Scientist: The target is a putative Se/S carrier protein-like domain-containing protein from Aminipila, possibly just one domain of it.

Its sequence is: MRKKVVKLIITFADTEQAIACEKKCQEAGIGERLIPVPGQISAGCGLAWKSDVHQKEKIKAFFDKNQVQYEELYEVYLFERCANNEM

The starting nanobody, numbered sequentially along its chain, is: QVQLVESGGGLVQPGGSLRLSCAASGITSSNYIMGWYRQAPGKQRELVARSYNDGYTRYADSVKGRFTISRDNDKSTVYLQMNSLKPEDTAVYYCNIVEFFDGYTDEDESWGQGTQVTVSS

Here is the predicted structure of the unmutated complex.
Amino acid sequence: MRKKVVKLIITFADTEQAIACEKKCQEAGIGERLIPVPGQISAGCGLAWKSDVHQKEKIKAFFDKNQVQYEELYEVYLFERCANNEM
Amino acid sequence: QVQLVESGGGLVQPGGSLRLSCAASGITSSNYIMGWYRQAPGKQRELVARSYNDGYTRYADSVKGRFTISRDNDKSTVYLQMNSLKPEDTAVYYCNIVEFFDGYTDEDESWGQGTQVTVSS
Repeated sequence: MRKKVVKLIITFADTEQAIACEKKCQEAGIGERLIPVPGQISAGCGLAWKSDVHQKEKIKAFFDKNQVQYEELYEVYLFERCANNEM
Repeated sequence: QVQLVESGGGLVQPGGSLRLSCAASGITSSNYIMGWYRQAPGKQRELVARSYNDGYTRYADSVKGRFTISRDNDKSTVYLQMNSLKPEDTAVYYCNIVEFFDGYTDEDESWGQGTQVTVSS
């Protein structure tokens, strides 16, 4: 059975903002990593910051305190991949 | 599975230069990020440089201005040009790739075996 998980996805106006967010968040141990923007959000290119949805309030406070620039926050369902042969 | 083959390490004097190469094979995703990490004895593995899909790059503060990451997407190869080398740059350097799959939360991360860089008189 394929598991669905909710992730917090933060988008940016440009890649420079995304990389700046990555640096600040990694130094502080906030969130997970940059990923390509999920197709559910946008058909275009770009990078987004992925995080555990349960960290939403912590991340918003961190962004406000550290003046991290971003575009929008989304709560997105993503699936866990199965091994090549699901038995 | 993705396989990564690093080359270009060695012994060099302070102030010298080296160019590392990392060739990837077996990539199955159209979206991936490649980069270089290093680990000195007794230290944690640290990011050195990362090349994103859209051509943007990120460097560790300690190497900024001295190292340049570049990427040849046709050959699935990433390079690290290391200039003005210092003894503090001595480490095993590892190539890294992270593959992304749209709609999925799992990323596939792979590492090379590492190549030794030694900066010493």

Where does it sit?

Colleague: Its CDR2 meets the target helix bearing Ile19 and Glu22. CDR3 runs across the target's Arg33 to Pro36 and along Leu78 to Arg81. All structures and binding effects here are computed, not measured.

Scientist: Could aspartate in place of Phe101, with asparagine in place of Asp102, cost the binder some grip?

Colleague: Yes, the predicted grip loosens drastically. Phe101 originally rests against target Arg81, and Asp102 hydrogen-bonds to the backbone of target Gly39. The candidate has no reliable pose, so the cause is unclear.

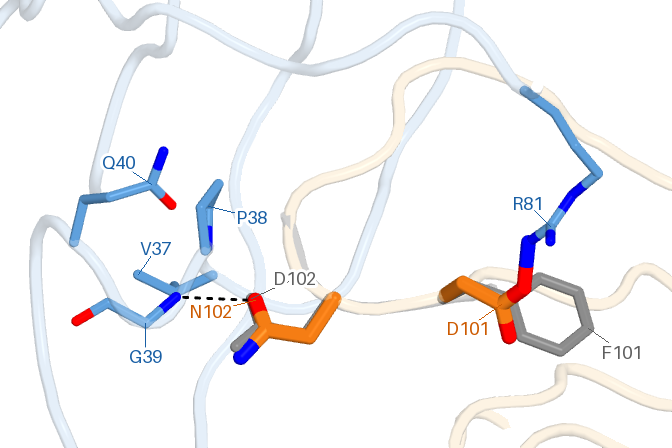
Aspartate in place of Phe101 and asparagine in place of Asp102 near target Gly39 and Arg81, with old side chains gray, new ones orange and target residues blue. Throughout, dashed lines are the polar contacts of just the one model drawn; the discussion ignores those that don't recur across predictions.

Scientist: Is arginine in place of Tyr52, with aspartate in place of Glu107, an upgrade?

Colleague: No, it's a predicted downgrade. Tyr52 touches the target's Ile19, Leu34 and Leu47 and hydrogen-bonds to its Glu22, whereas arginine meets only its Pro36. The shorter acid at 107 keeps a salt bridge to target Arg33 but loses Lys50. Either loss could matter.

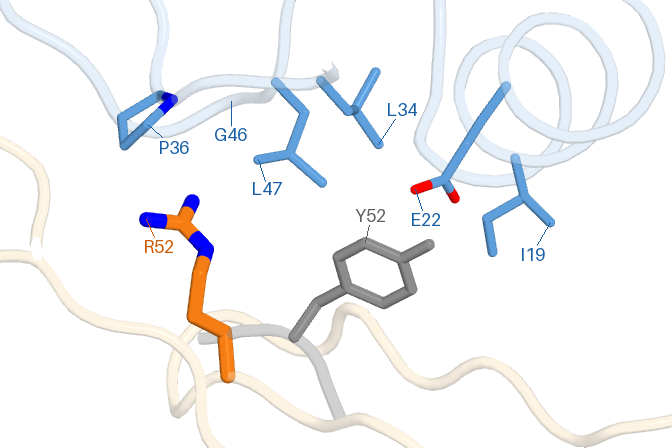
Arginine in place of Tyr52, with target Ile19, Glu22, Leu34, Pro36 and Leu47.

Scientist: Is the candidate with aspartate in place of Gly103 and glutamate in place of Asp108 worse at binding?

Colleague: Yes, far worse in the prediction, with no dependable pose. Gly103 normally pairs backbone to backbone with target Phe79, while Asp108 forms a salt bridge with target Arg81. A side chain at 103 may crowd that pairing.

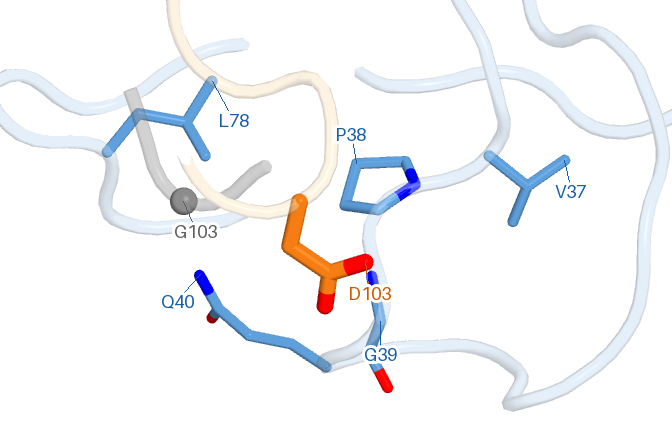
Aspartate in place of Gly103, overlaid on the earlier pose, near target Pro38, Gln40 and Leu78.

Scientist: Do phenylalanine in place of Tyr56 and serine in place of Asp106 make a weaker or stronger partner?

Colleague: Neither, by prediction, so the starting design stays. Phenylalanine keeps tyrosine's contacts with target Thr15, Glu16 and Ile19. Serine gives up aspartate's hydrogen bond to the backbone of target Arg81, suggesting that bond is dispensable.

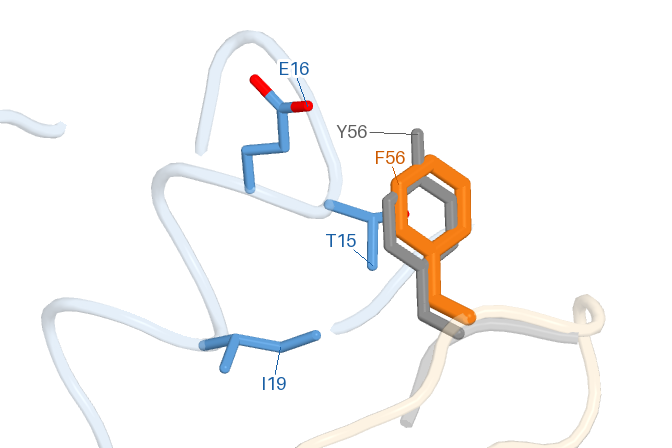
Phenylalanine in place of Tyr56, beside target Thr15, Glu16 and Ile19.

Scientist: I'm worried that tyrosine in place of Arg58, with glycine in place of Tyr104, might wreck binding. Should I be?

Colleague: Yes, binding is predicted to worsen. Position 58 loses its salt bridge to target Glu22. Glycine cannot reproduce Tyr104's hydrogen bond to target Arg2 or its contact with Phe79 and Arg81. The pose also shifts, making blame hard to assign.

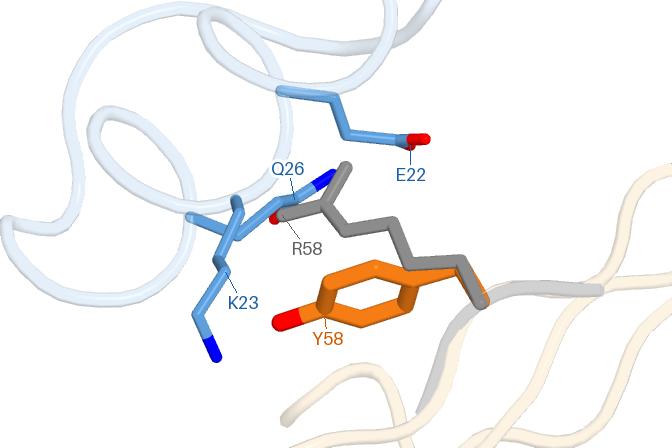
Tyrosine in place of Arg58 near target Glu22, Lys23 and Gln26, with the old binder overlaid on the new pose.

Scientist: Should isoleucine in place of Tyr56 and aspartate in place of Thr105 go into affinity maturation?

Colleague: Yes, they're predicted to boost binding, and this becomes the best design so far. Aspartate keeps threonine's backbone pairing with target Phe79 and adds salt bridges to target Lys7 and Lys50, plausibly outweighing repulsion from its Glu80. Isoleucine trades target Glu16 and Ile19 for hydrophobic Leu47. Either replacement could contribute.

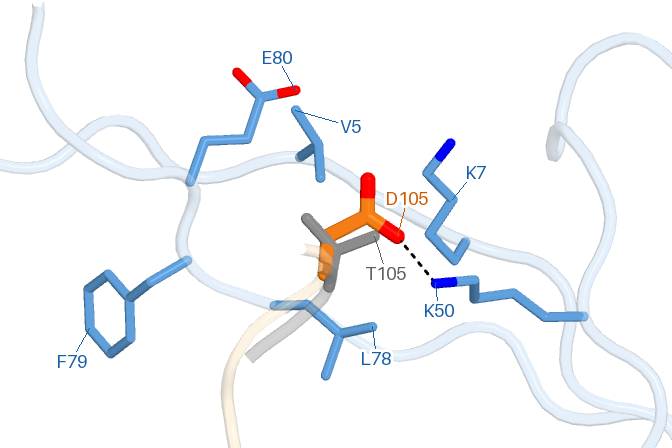
Aspartate in place of Thr105, among target Lys7, Lys50, Phe79 and Glu80.

Scientist: Could threonine in place of Asp105, with glutamate in place of Asp106, loosen that grip?

Colleague: Yes, sharply, according to the prediction. Position 105 loses the target's lysines and meets its Gln40 instead, while 106 switches its salt bridge from target Arg81 to Arg2. The loop appears to settle differently.

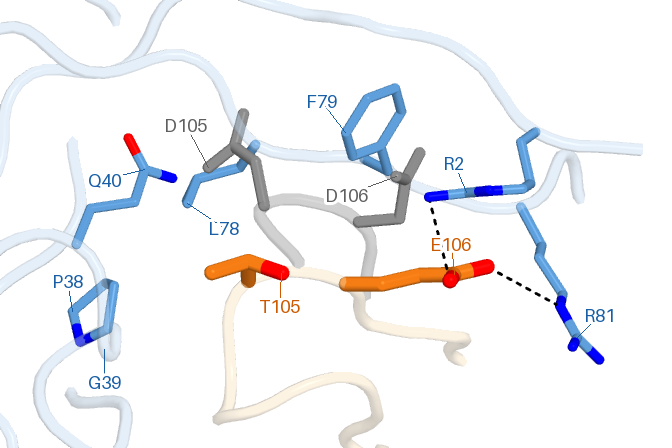
Threonine in place of Asp105 and glutamate in place of Asp106 near target Arg2, Gln40 and Arg81, with the old binder overlaid on the new pose.

Scientist: Is isoleucine in place of Tyr104, with glutamine in place of Asp108, an upgrade on the best design so far?

Colleague: No, it's modelled as a downgrade. Isoleucine lacks tyrosine's hydroxyl for bonding to target Arg2 and only grazes Phe79. Neutral glutamine forfeits the salt bridge to target Arg81. Both changes probably weaken CDR3's hold.

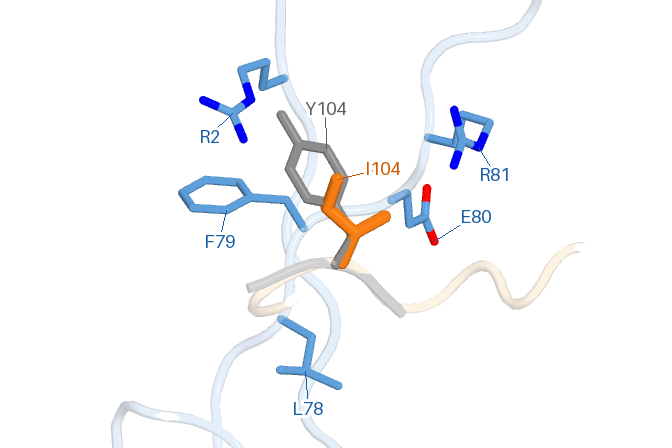
Isoleucine in place of Tyr104, near target Arg2, Phe79 and Arg81.

Scientist: Does the candidate with arginine in place of Gly55 and isoleucine in place of Asp106 bind worse?

Colleague: No, it's predicted to bind better, and both replacements carry forward. Position 55, in CDR2, has no lasting target contact before or after. Isoleucine still lies against target Arg81 but drops aspartate's polar bonds to it. Removing an acid beside target Glu80 might help, though the contacts don't explain the gain.

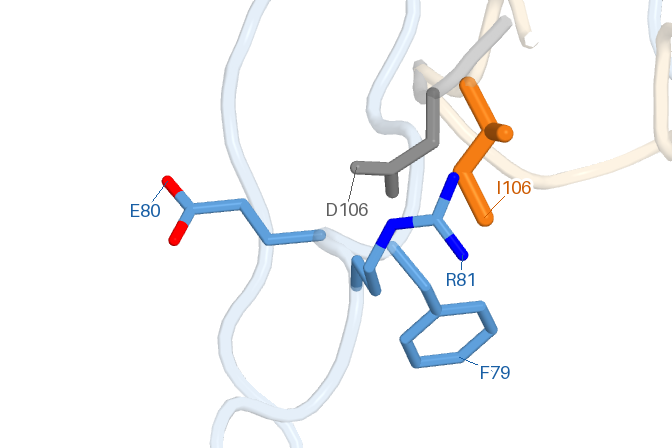
Isoleucine in place of Asp106, beside target Phe79, Glu80 and Arg81.

Scientist: With histidine in place of Tyr52 and tyrosine in place of Phe100, is it a weaker or stronger partner?

Colleague: Much weaker, the prediction says. Histidine keeps target Leu47 but loses Leu34 and the hydrogen bond to Glu22. Tyrosine preserves Phe100's contact with target Ile35 and Pro36 and adds a hydrogen bond to the Leu34 backbone, so position 52 seems the likelier problem.

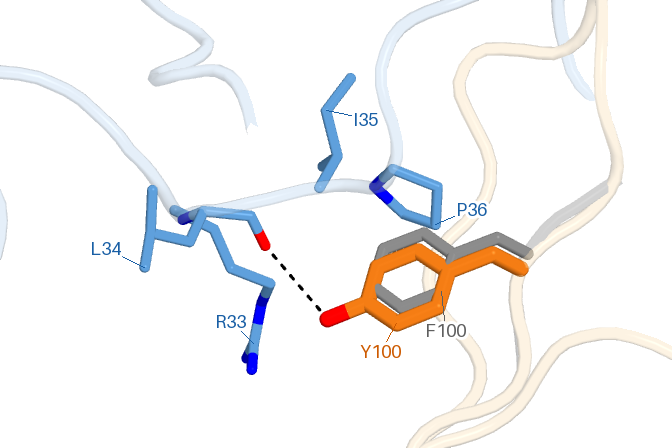
Tyrosine in place of Phe100, beside target Leu34, Ile35 and Pro36.

Scientist: Should I worry about histidine in place of Tyr52 together with asparagine in place of Phe100?

Colleague: Yes, predicted binding falls steeply, and no convincing pose emerges. Smaller, more polar side chains probably cover less of the hydrophobic surface around target Leu34, Ile35 and Pro36.

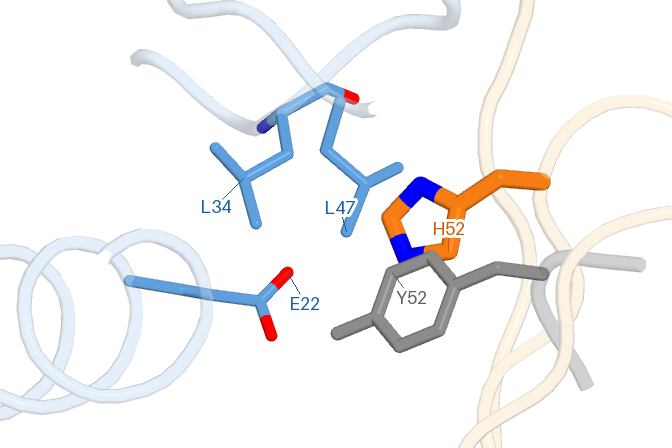
Histidine in place of Tyr52, with target Glu22, Leu34 and Leu47.

Scientist: Should tyrosine in place of Phe100 and isoleucine in place of Glu109 go into maturation?

Colleague: No, they're expected to undermine binding. Tyrosine again bonds to the backbone of target Leu34, but isoleucine sacrifices Glu109's salt bridge to target Arg33. The drop is milder than when Tyr100 accompanies His52, which supports suspicion of histidine without clearing tyrosine.

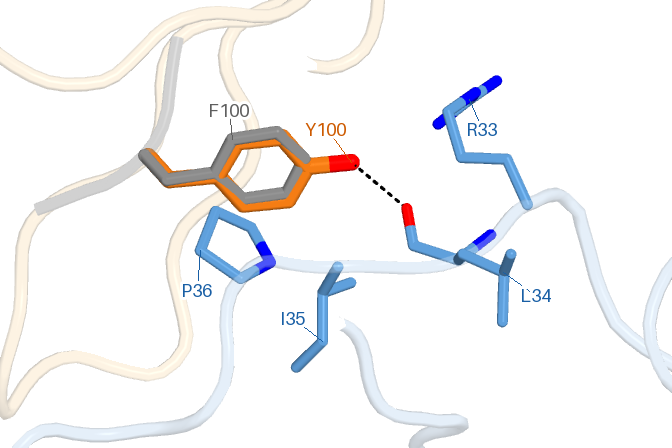
Tyrosine in place of Phe100, near target Arg33, Leu34, Ile35 and Pro36.

Scientist: Could threonine in place of Asp105 and aspartate in place of Ile106 cost some grip?

Colleague: Yes, the modelled grip loosens with these starting residues restored. Aspartate regains its hydrogen bond to the backbone of target Arg81, but threonine offers only hydrogen bonding to target Lys50 and misses Lys7. That fits a preference for negative charge at 105.

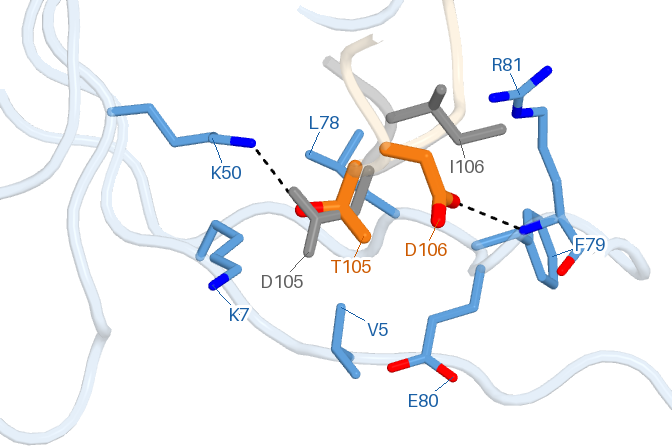
Threonine in place of Asp105 and aspartate in place of Ile106, with target Lys7, Lys50, Glu80 and Arg81.

Scientist: Is methionine in place of Phe100, with serine in place of Asp102, an upgrade?

Colleague: No, it's a large predicted downgrade. Methionine still touches target Ile35 and Pro36, though it lacks a flat ring. Serine loses the hydrogen bond to target Gly39. Either could be responsible.

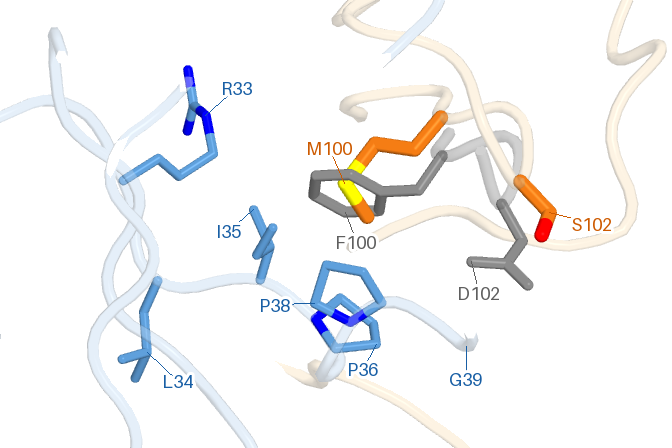
Methionine in place of Phe100 and serine in place of Asp102, near target Ile35, Pro36 and Gly39.

Scientist: Is the candidate with valine in place of Ile33 and alanine in place of Gly103 a worse binder?

Colleague: Yes, far worse as computed, with no trustworthy pose. The binder's Ile33, in CDR1, only brushes target Leu34, while Gly103 pairs with target Phe79. As with aspartate at 103, I suspect the loop needs glycine's small size or flexibility, though neither replacement is tested alone.

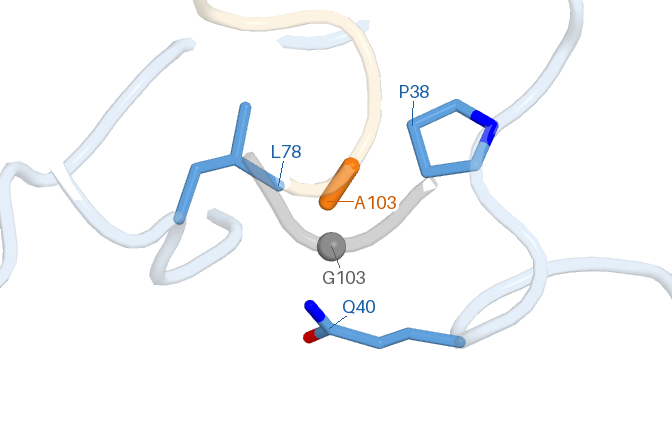
Alanine in place of Gly103, overlaid on the earlier pose, near target Pro38, Gln40 and Leu78.

Scientist: Do alanine in place of Phe100 and asparagine in place of Asp105 make a weaker or stronger partner?

Colleague: A far weaker one is predicted, and its pose is uncertain. The pair removes the ring against target Ile35 and Pro36 and the charge facing target Lys7 and Lys50, plausibly loosening CDR3 on both sides.

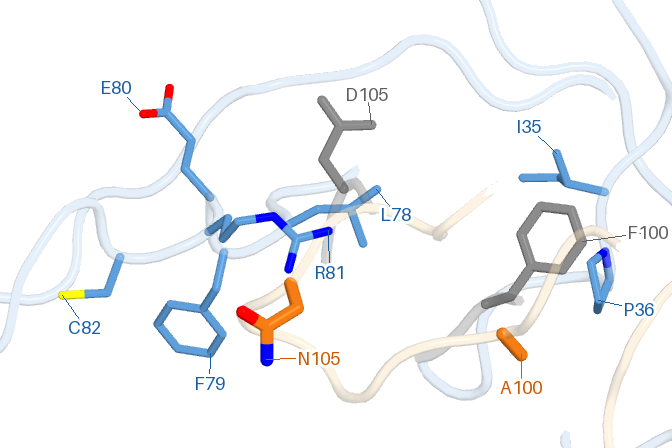
Alanine in place of Phe100 and asparagine in place of Asp105, overlaid on the earlier pose, near target Ile35, Pro36 and Phe79.

Scientist: Should I worry that arginine in place of Ile33, with isoleucine in place of Val98, might wreck binding?

Colleague: No, they're predicted to enhance it, and both are kept. The larger isoleucine retains valine's contact with target Arg33, which the binder's Phe100 now touches too. Snugger packing may help. The binder's new Arg33 sits near that same target arginine, a like-charge pairing that doesn't explain the gain.

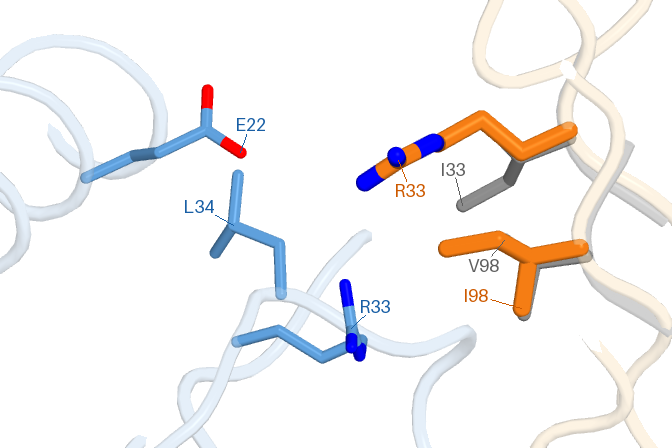
Arginine in place of Ile33 and isoleucine in place of Val98, near target Glu22, Arg33 and Leu34.

Scientist: Which design is best overall?

Colleague: That last candidate, carrying Arg33, Arg55, Ile56, Ile98, Asp105 and Ile106. It's predicted to bind far better than the start, with a confidently modelled interface.

Its sequence is: QVQLVESGGGLVQPGGSLRLSCAASGITSSNYRMGWYRQAPGKQRELVARSYNDRITRYADSVKGRFTISRDNDKSTVYLQMNSLKPEDTAVYYCNIIEFFDGYDIEDESWGQGTQVTVSS

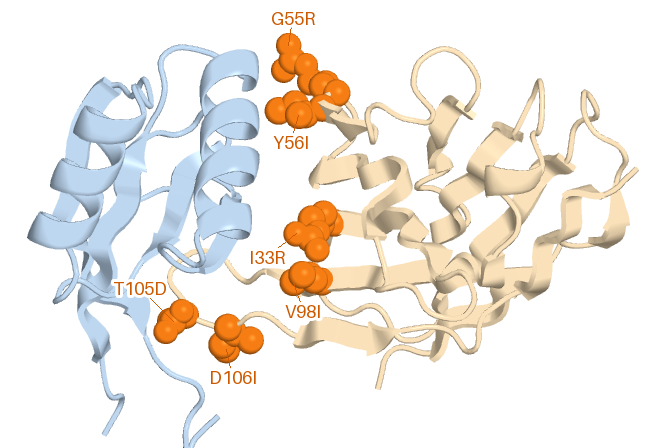
The final complex, with the target pale blue, the binder pale orange and side chains that differ from the start as orange spheres.

Scientist: So what does this target want from a binder?

Colleague: The replacements come in pairs, so individual preferences are inferences. In CDR2, the predictions favor Tyr52 against the target's Leu34, Leu47 and Glu22, with Arg50 and Arg58 also meeting that glutamate. In CDR3, they favor Phe100 over target Ile35 and Pro36, Asp102 at its Gly39, Gly103 paired with its Phe79, and Tyr104 reaching its Arg2.

Acids suit the target's basic residues: Asp105 for Lys7 and Lys50, Glu107 for Arg33 and Lys50, and Asp108 for Arg81. Isoleucine is accommodated at binder positions 56, 98 and 106. The predictions argue against adding a side chain at 103, replacing the aromatic residues at 52, 100 and 104, or neutralizing the acids at 102, 105 and 108.